Nanobody edits against an HTH HARE-type domain-containing protein

The target is the HTH HARE-type domain-containing protein from Hungatella hathewayi.

Target sequence: MGYSFLDLAKEVLEYESIPLSVEEIWEAAGRNGLLEKLSSSGTPPFRTLSARIYVDLKNNQDTIFEQVSKRPAKFFLKGQTAGL
Starting nanobody sequence: QVQLVESGGGVVQTGDSLMLSCTVSGHSIEGHSMGWFRQTPRKQREFVAAITGILDRPIYGNSVKGRFTVSRDNAKNMVYLRMNSLKPEDTAVYFCAVARPGGLPITSPERYAYWGQGTQVTVSS

Predicted structure:
Amino acid sequence: MGYSFLDLAKEVLEYESIPLSVEEIWEAAGRNGLLEKLSSSGTPPFRTLSARIYVDLKNNQDTIFEQVSKRPAKFFLKGQTAGL
Amino acid sequence: QVQLVESGGGVVQTGDSLMLSCTVSGHSIEGHSMGWFRQTPRKQREFVAAITGILDRPIYGNSVKGRFTVSRDNAKNMVYLRMNSLKPEDTAVYFCAVARPGGLPITSPERYAYWGQGTQVTVSS
């Protein structure tokens, strides 16, 4: 498979280097031209990114992501939130 | 040959304000997180503030939160640090830096690829 929603989230988090909500990840991806790297079947909905992150956290033993807060829900790269 | 040049340092009194500027040449700062760090002779480089490259989110060290403001001007390729309510413990050499993308936090000096030579800020009591 090509460029995934999780690849997009990883790239955004690597550039911004702070925990972000899914809405912020989506916004940054739009500003940085990353949305067009996804599927050519049309504009994917924001809720697909959210669903893919949560499914990865739940089901992927090797996830690179972690949820660092709940209200608001924010995500970062696993093991990198110390001192933020 | 990327160069960062800080300016605006000097000697001020407790309670004063000061504005530092960082001019970057040889590299566009647009899309890159920018950081400010400071160092005294006997301490490791301390994180002061940063501004993220895509969303322009400011992040502050605990010791400066509420007193300092970071901002950027991508068109001028400049980053600023406005320092209000200065204290003697703010005395240090202040450095600006351009981040590389990666997994390290924005507060980590290892995240930053290019550094300025620094400008001295001295706050008298």

Structures and binding outcomes alike were computed, the outcomes being judged from the predicted interfaces; nothing here was measured.

The first step took the starting design as the reference and made one edit, Arg57→Glu, counting residues sequentially along the chain. Arg57 lies in the second binding loop (CDR2), where it packed against the target's Ile18 and Glu24 and formed a salt bridge with Glu24, with the target's Lys74 nearby. The predicted binding outcome for Arg57→Glu, with the starting design as the point of comparison, was a large loss. The model gave no reliable placement for the edited binder, so its contacts cannot be read. A likely reason is charge: the edit set a negative side chain where a positive one had paired with Glu24. The reference was unchanged.

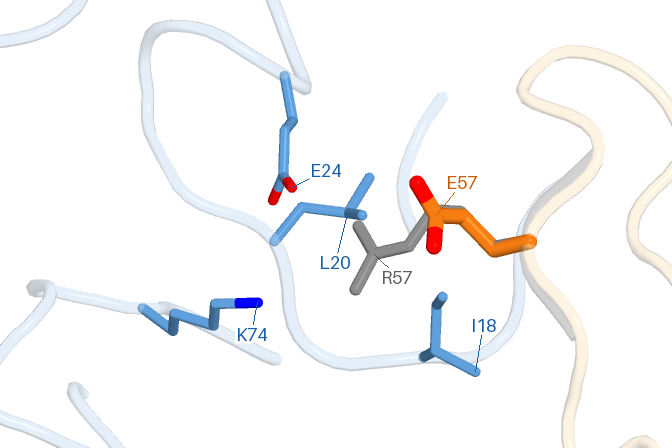
Arg57→Glu in close-up, with the old side chain in gray, the new one in orange and target residues Ile18, Leu20, Glu24 and Lys74 in blue. Only one of the repeated predictions is pictured each time, with dashes for its possible hydrogen bonds; the discussion ignores those that don't recur across predictions.

The second step combined three edits: Ser33→Ala in the first loop (CDR1), and Leu104→Gly and Pro105→Ser in the third (CDR3). Ser33 had hydrogen-bonded through its side chain to the backbone of the target's Tyr15, Leu104 had only grazed Ser17 and Gln80, and Pro105 had packed on Leu84. The complex formed by the target and the triple variant was predicted to be tighter than with the reference. Ala33 kept only a slight touch on Tyr15, but the backbone of Gly104 now hydrogen-bonded to Gln80, and the side chain of Ser105 bonded to the backbone of Ala82 while still packing on Leu84. Elsewhere, the binder's Ile54 gained packing on Tyr15. The new polar contacts may have helped, though the edits cannot be credited separately. All three were carried into the new reference.

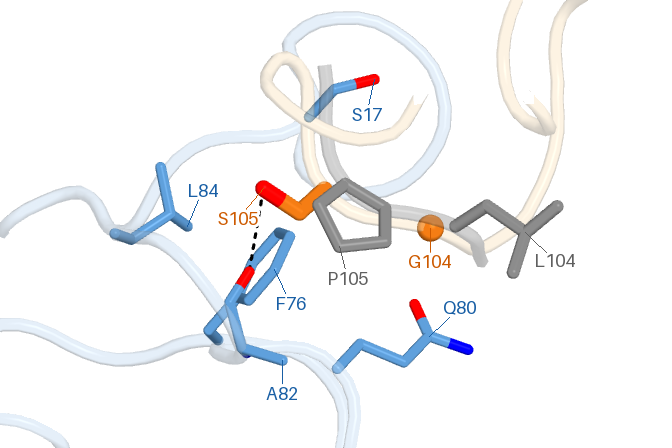
Leu104→Gly and Pro105→Ser, with target residues Ser17, Phe76, Gln80, Ala82 and Leu84.

The next edit was Thr52→His, in CDR2. Thr52 hydrogen-bonded to the target's Glu16 and packed on Glu16 and Ile18. In prediction, variant Thr52→His behaved as a severely compromised binder. No dependable pose emerged, so the fate of those contacts is unknown. Histidine's greater bulk is a plausible cause. The reference stayed as it was.

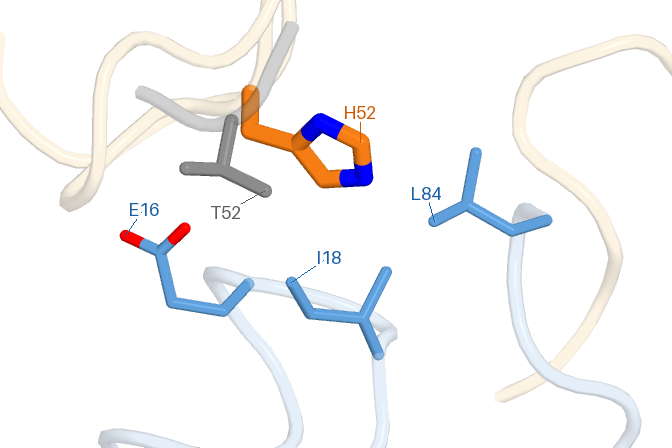
Thr52→His, with target residues Glu16, Ile18 and Leu84.

Gly102→Asp followed, in CDR3, where the glycine made light contact with the target's Glu14. Predicted affinity for the Gly102→Asp variant went down. Asp102 also touched Glu14 only lightly, and the binder's Ser105 lost its packing on Leu84. The side chain added at a glycine, here one that brings negative charge near Glu14, probably counted against it. The edit was not kept.

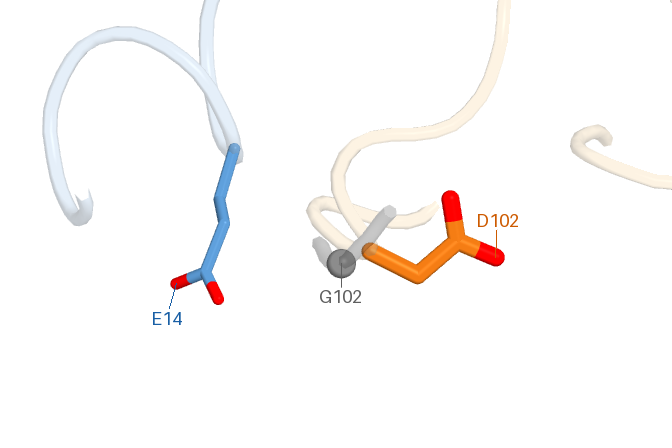
Gly102→Asp, with target residue Glu14.

Three edits then came together: Ile54→Val in CDR2, and Gly103→Phe and Thr107→Ser in CDR3. Ile54 packed on the target's Tyr15, Glu16, Ala28, Arg31 and Asn32, while its backbone hydrogen-bonded to Glu16 and Arg31. Gly103 brushed Glu14, Leu77 and Gln80, and the side chain of Thr107 bonded to the backbone of Gly83. Measured against the reference, the predicted binding outcome for this trio was a loss. Val54 kept its backbone bonds but no longer packed on Tyr15 or Asn32; Phe103 made only slight contact with Glu14 and Gln80; Ser107 preserved the bond to Gly83. Valine's smaller surface may have contributed, but the edits were not separated. None was adopted.

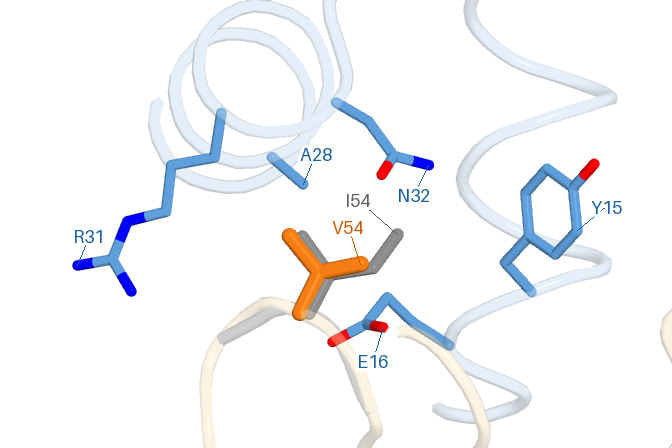
Ile54→Val, with target residues Tyr15, Glu16, Ala28, Arg31 and Asn32.

Another trio comprised Ile54→Gln and Ile59→Tyr in CDR2 and Gly104→Tyr in CDR3. Ile54 had the broad contacts just described, Ile59 packed on the target's Ile18, and the backbone of Gly104 hydrogen-bonded to Gln80. The complex formed by the target and this variant was predicted to be much looser than with the reference. With no trustworthy pose, the new contacts cannot be described. Swapping a nonpolar side chain for a polar one at 54 and adding bulk at 59 and 104 could all have hurt, in proportions unknown. The reference was retained.

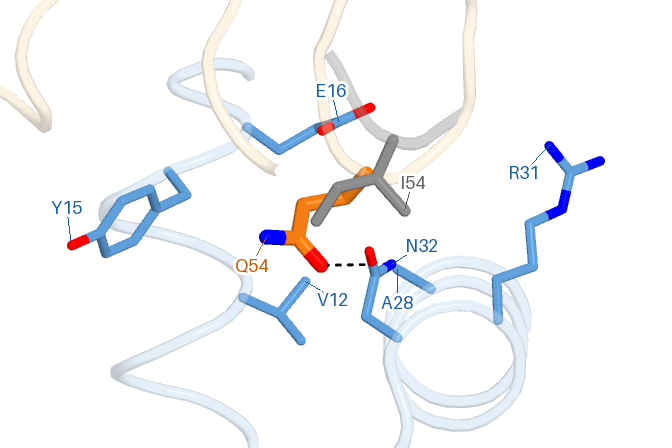
Ile54→Gln, with target residues Val12, Tyr15, Glu16, Ala28, Arg31 and Asn32.

Thr107→Val was then made alone. As before, the side chain of Thr107 hydrogen-bonded to the backbone of the target's Gly83. By prediction, variant Thr107→Val behaved as an improved binder. Val107 gave up that bond and packed on Leu84 instead. A nonpolar side chain beside a leucine is a reasonable explanation. Val107 joined the reference.

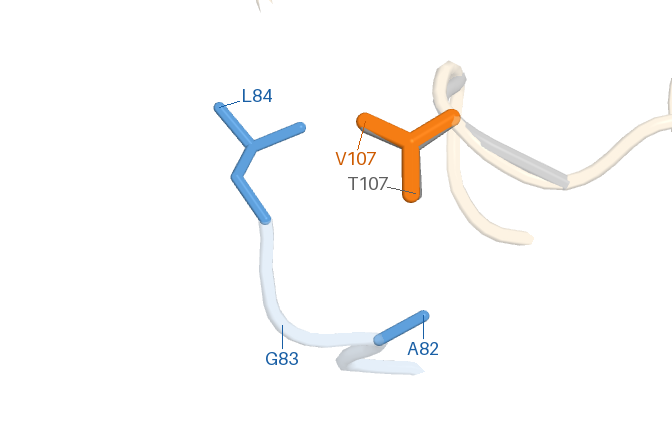
Thr107→Val, with target residues Ala82, Gly83 and Leu84.

Position 52 was revisited with Thr52→Ser, the threonine still bonding to Glu16 and packing on Glu16 and Ile18. Predicted affinity for the Thr52→Ser variant stayed about the same. Ser52 reproduced all of those contacts, although the backbone bond from the binder's Gly53 to Glu16 and the packing of Val107 on Leu84 disappeared. Serine is small and keeps a hydroxyl, which probably explains the tolerance. The reference kept threonine.

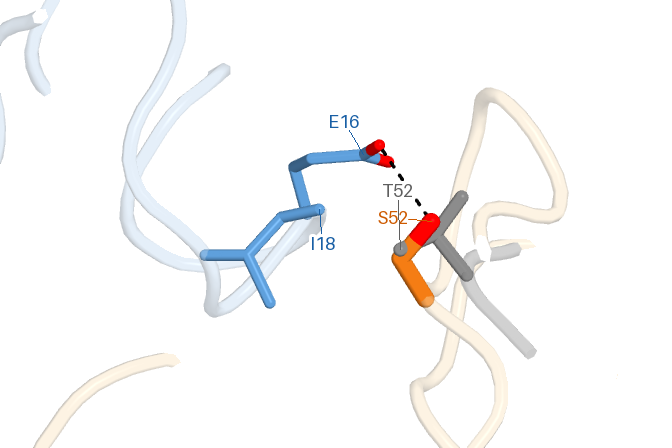
Thr52→Ser, with target residues Glu16 and Ile18.

Ile106→Thr altered a CDR3 residue that packed on the target's Ser17 and Ile18 and shared a backbone-to-backbone hydrogen bond with Ser17. The predicted binding outcome for Ile106→Thr, set beside the reference, was a large loss. Thr106 made only faint contact with Ser17 and Gly83. The bond from Gly104 to Gln80 and the packing of Val107 on Leu84 also vanished, while Arg111 shifted its bond from the backbone of Glu14 to that of Tyr15. Losing nonpolar surface against Ile18 is the likely cause. Isoleucine stayed.

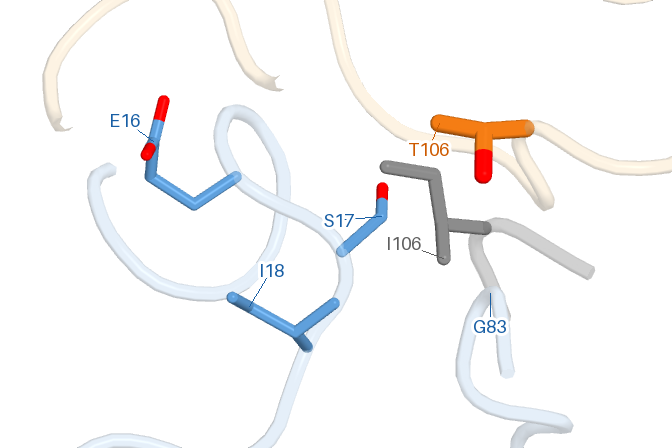
Ile106→Thr, with target residues Glu16, Ser17, Ile18 and Gly83.

Thr52→Leu was the next edit, replacing the same threonine and its contacts with Glu16 and Ile18. The complex formed by the target and the Thr52→Leu binder was predicted to be far looser than with the reference. The pose was too uncertain to interpret. Leucine is bulkier than threonine and cannot hydrogen-bond to Glu16 through its side chain, and either difference may matter. The reference did not change.

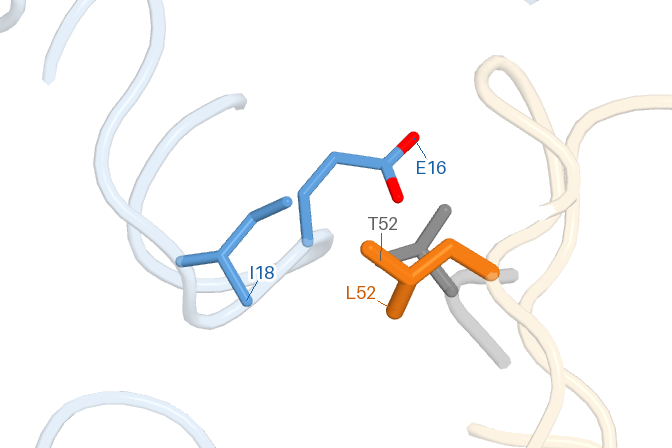
Thr52→Leu, with target residues Glu16 and Ile18.

Gly104→Val tested the CDR3 glycine whose backbone bonded to the target's Gln80. Variant Gly104→Val behaved, in the model, as a compromised binder. Val104 merely skimmed Ser17 and Gln80 and the backbone bond was gone, even though Gly102 gained a backbone-to-backbone bond with Glu14. The added side chain may have disturbed the loop's approach to Gln80. Glycine was retained.

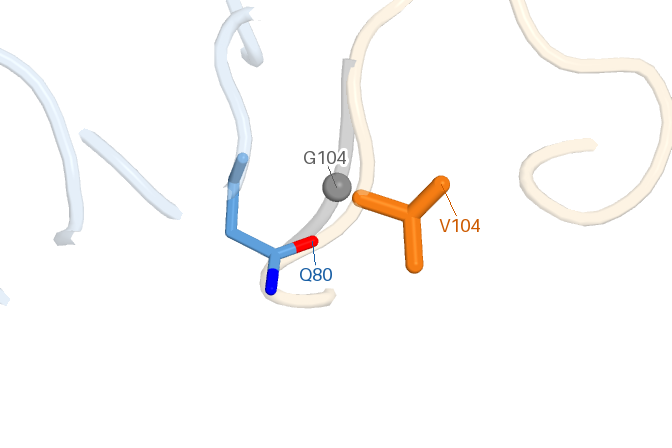
Gly104→Val, with target residue Gln80.

Leu55→Thr changed a CDR2 residue that packed on the target's Leu20, Glu24, Glu27, Ala28 and Arg31, with its backbone bonded to Glu16. Predicted affinity for the Leu55→Thr variant went down sharply. No firm pose was available to show what replaced these contacts. Threonine is smaller and more polar, so it probably fills this site poorly. The edit was dropped.

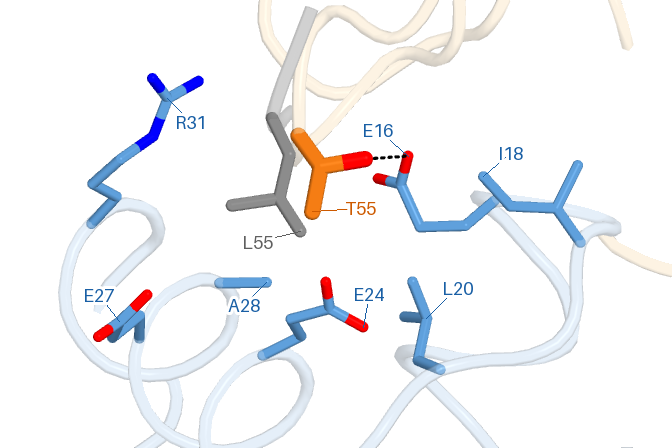
Leu55→Thr, with target residues Glu16, Ile18, Leu20, Glu24, Glu27, Ala28 and Arg31.

Next came Thr52→Asn, Ile54→Phe and Gly104→Trp together. Thr52 contacted Glu16 and Ile18, Ile54 packed across Tyr15, Glu16, Ala28, Arg31 and Asn32, and the backbone of Gly104 bonded to Gln80. Compared with the reference, the predicted binding outcome for the combination was a large loss. The binder could not be placed with confidence. All three new side chains are larger than the old ones, which may be too much for this interface, but no single edit can be blamed. The reference remained in place.

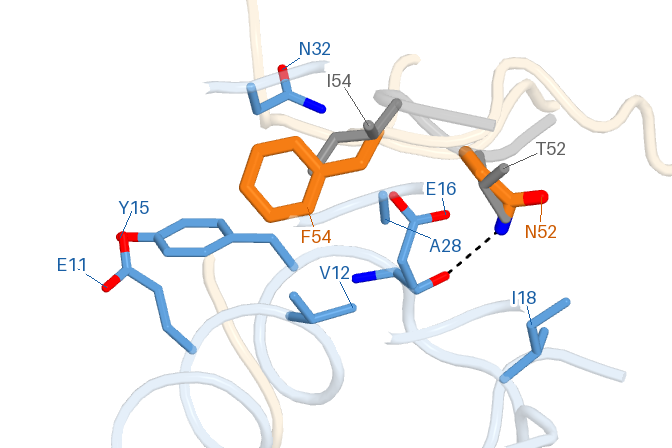
Thr52→Asn and Ile54→Phe, with target residues Glu11, Val12, Tyr15, Glu16, Ile18, Ala28 and Asn32.

Leu55→Phe returned to the leucine that packed among Leu20, Glu24, Glu27, Ala28 and Arg31. The complex formed by the target and the Leu55→Phe binder was predicted to be much looser than with the reference. Again, the model offered no contacts worth reading. Phenylalanine is nonpolar too, so the likelier problem is its larger, aromatic side chain. Leucine was kept.

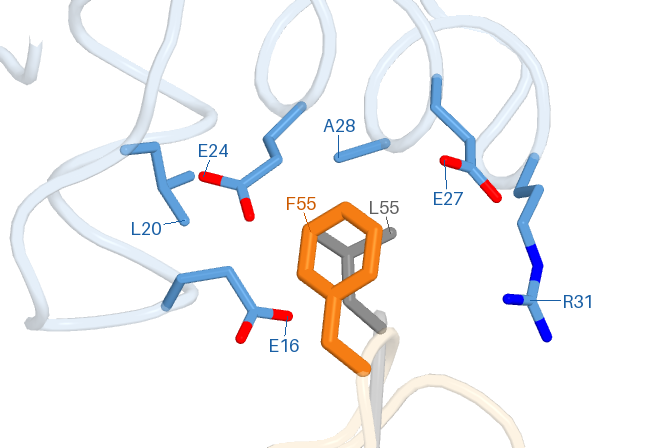
Leu55→Phe, with target residues Glu16, Leu20, Glu24, Glu27, Ala28 and Arg31.

Arg111→Ser removed a long, charged CDR3 side chain that hydrogen-bonded to the backbone of the target's Glu14 and to Ser17, and packed on Ser17. Variant Arg111→Ser behaved, by prediction, as an improved binder. Ser111 itself made no lasting contact. The binder's His32 now packed on Tyr15, and Gly102 formed a backbone-to-backbone bond with Glu14, but Ile54 lost its packing on Tyr15 and Gly104 its bond to Gln80. These mixed changes do not clearly explain the gain. Ser111 entered the reference.

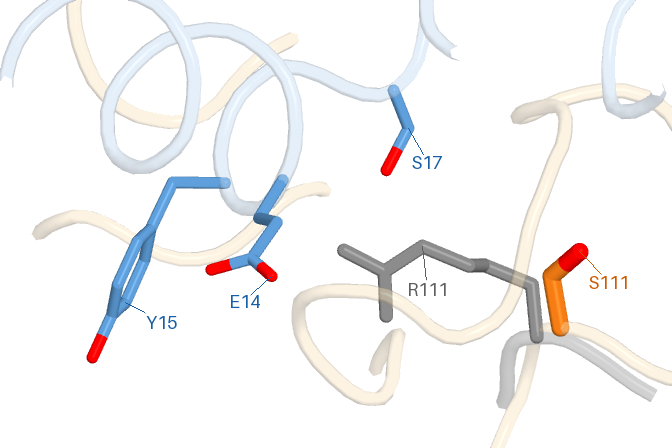
Arg111→Ser, with target residues Glu14, Tyr15 and Ser17.

Gly102→Leu was then tried at the glycine now bonded, backbone to backbone, with Glu14. Predicted affinity for the Gly102→Leu variant went down. Leu102 only grazed Glu14 and the backbone bond was lost, as were the packing of His32 on Tyr15 and of Leu55 on Leu20. A bulky side chain probably interferes with the close approach that glycine allows. The edit was not carried forward.

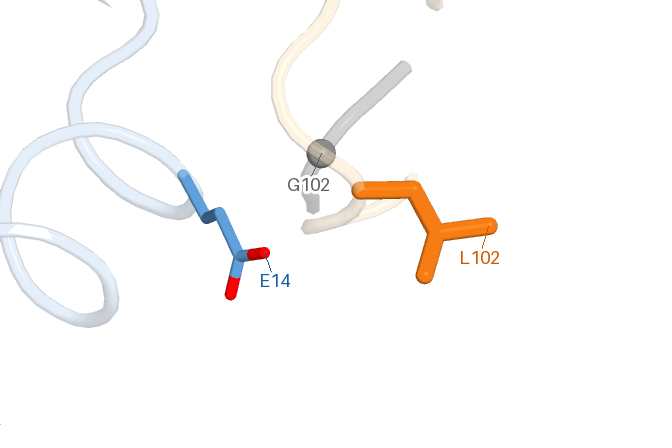
Gly102→Leu, with target residue Glu14.

The best design overall was therefore the reference bearing Ser33→Ala, Leu104→Gly, Pro105→Ser, Thr107→Val and Arg111→Ser, predicted to bind far better than the starting design.

Final nanobody sequence: QVQLVESGGGVVQTGDSLMLSCTVSGHSIEGHAMGWFRQTPRKQREFVAAITGILDRPIYGNSVKGRFTVSRDNAKNMVYLRMNSLKPEDTAVYFCAVARPGGGSIVSPESYAYWGQGTQVTVSS

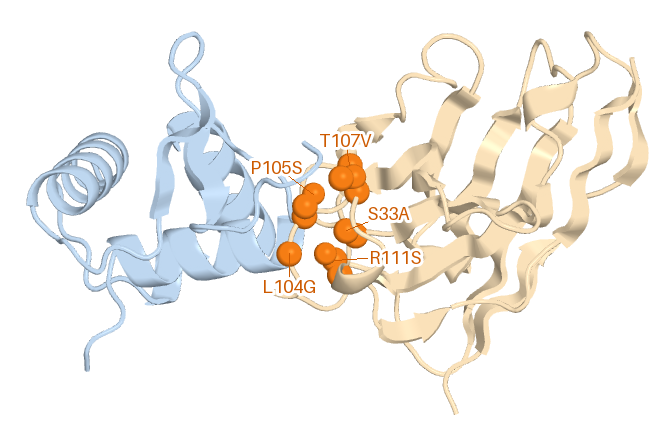
The whole final complex, with the target in pale blue, the binder in pale orange and the side chains that differ from the start as orange spheres.

For this target, the predictions favor a CDR2 loop that combines nonpolar packing with well-placed polar contacts. Leu55 appears central, sitting among the target's Leu20, Glu24, Glu27, Ala28 and Arg31; both a smaller polar replacement and a larger aromatic one were predicted to be costly. Position 52 favors a small side chain with a hydroxyl, threonine or serine, facing Glu16 and Ile18. Position 57 favors a positive charge opposite Glu24, and a negative one there is best avoided. Ile54 and Ile59 also supply nonpolar contact, but their replacements were tried only in combinations, so their individual needs are less certain.

In CDR3, the predictions favor isoleucine at 106 against Ser17 and Ile18, and valine at 107 beside Leu84. Glycine is favored at 102, near Glu14, where both an acidic and a nonpolar side chain were predicted to weaken binding. It is also favored over valine at 104, near Gln80; larger aromatic residues there appeared only within losing combinations. Serine at 105 came in with a winning group, so its own share is unknown. At 111, serine was preferred to arginine despite the contacts lost, a reminder that more contacts at one residue need not mean a better predicted interface.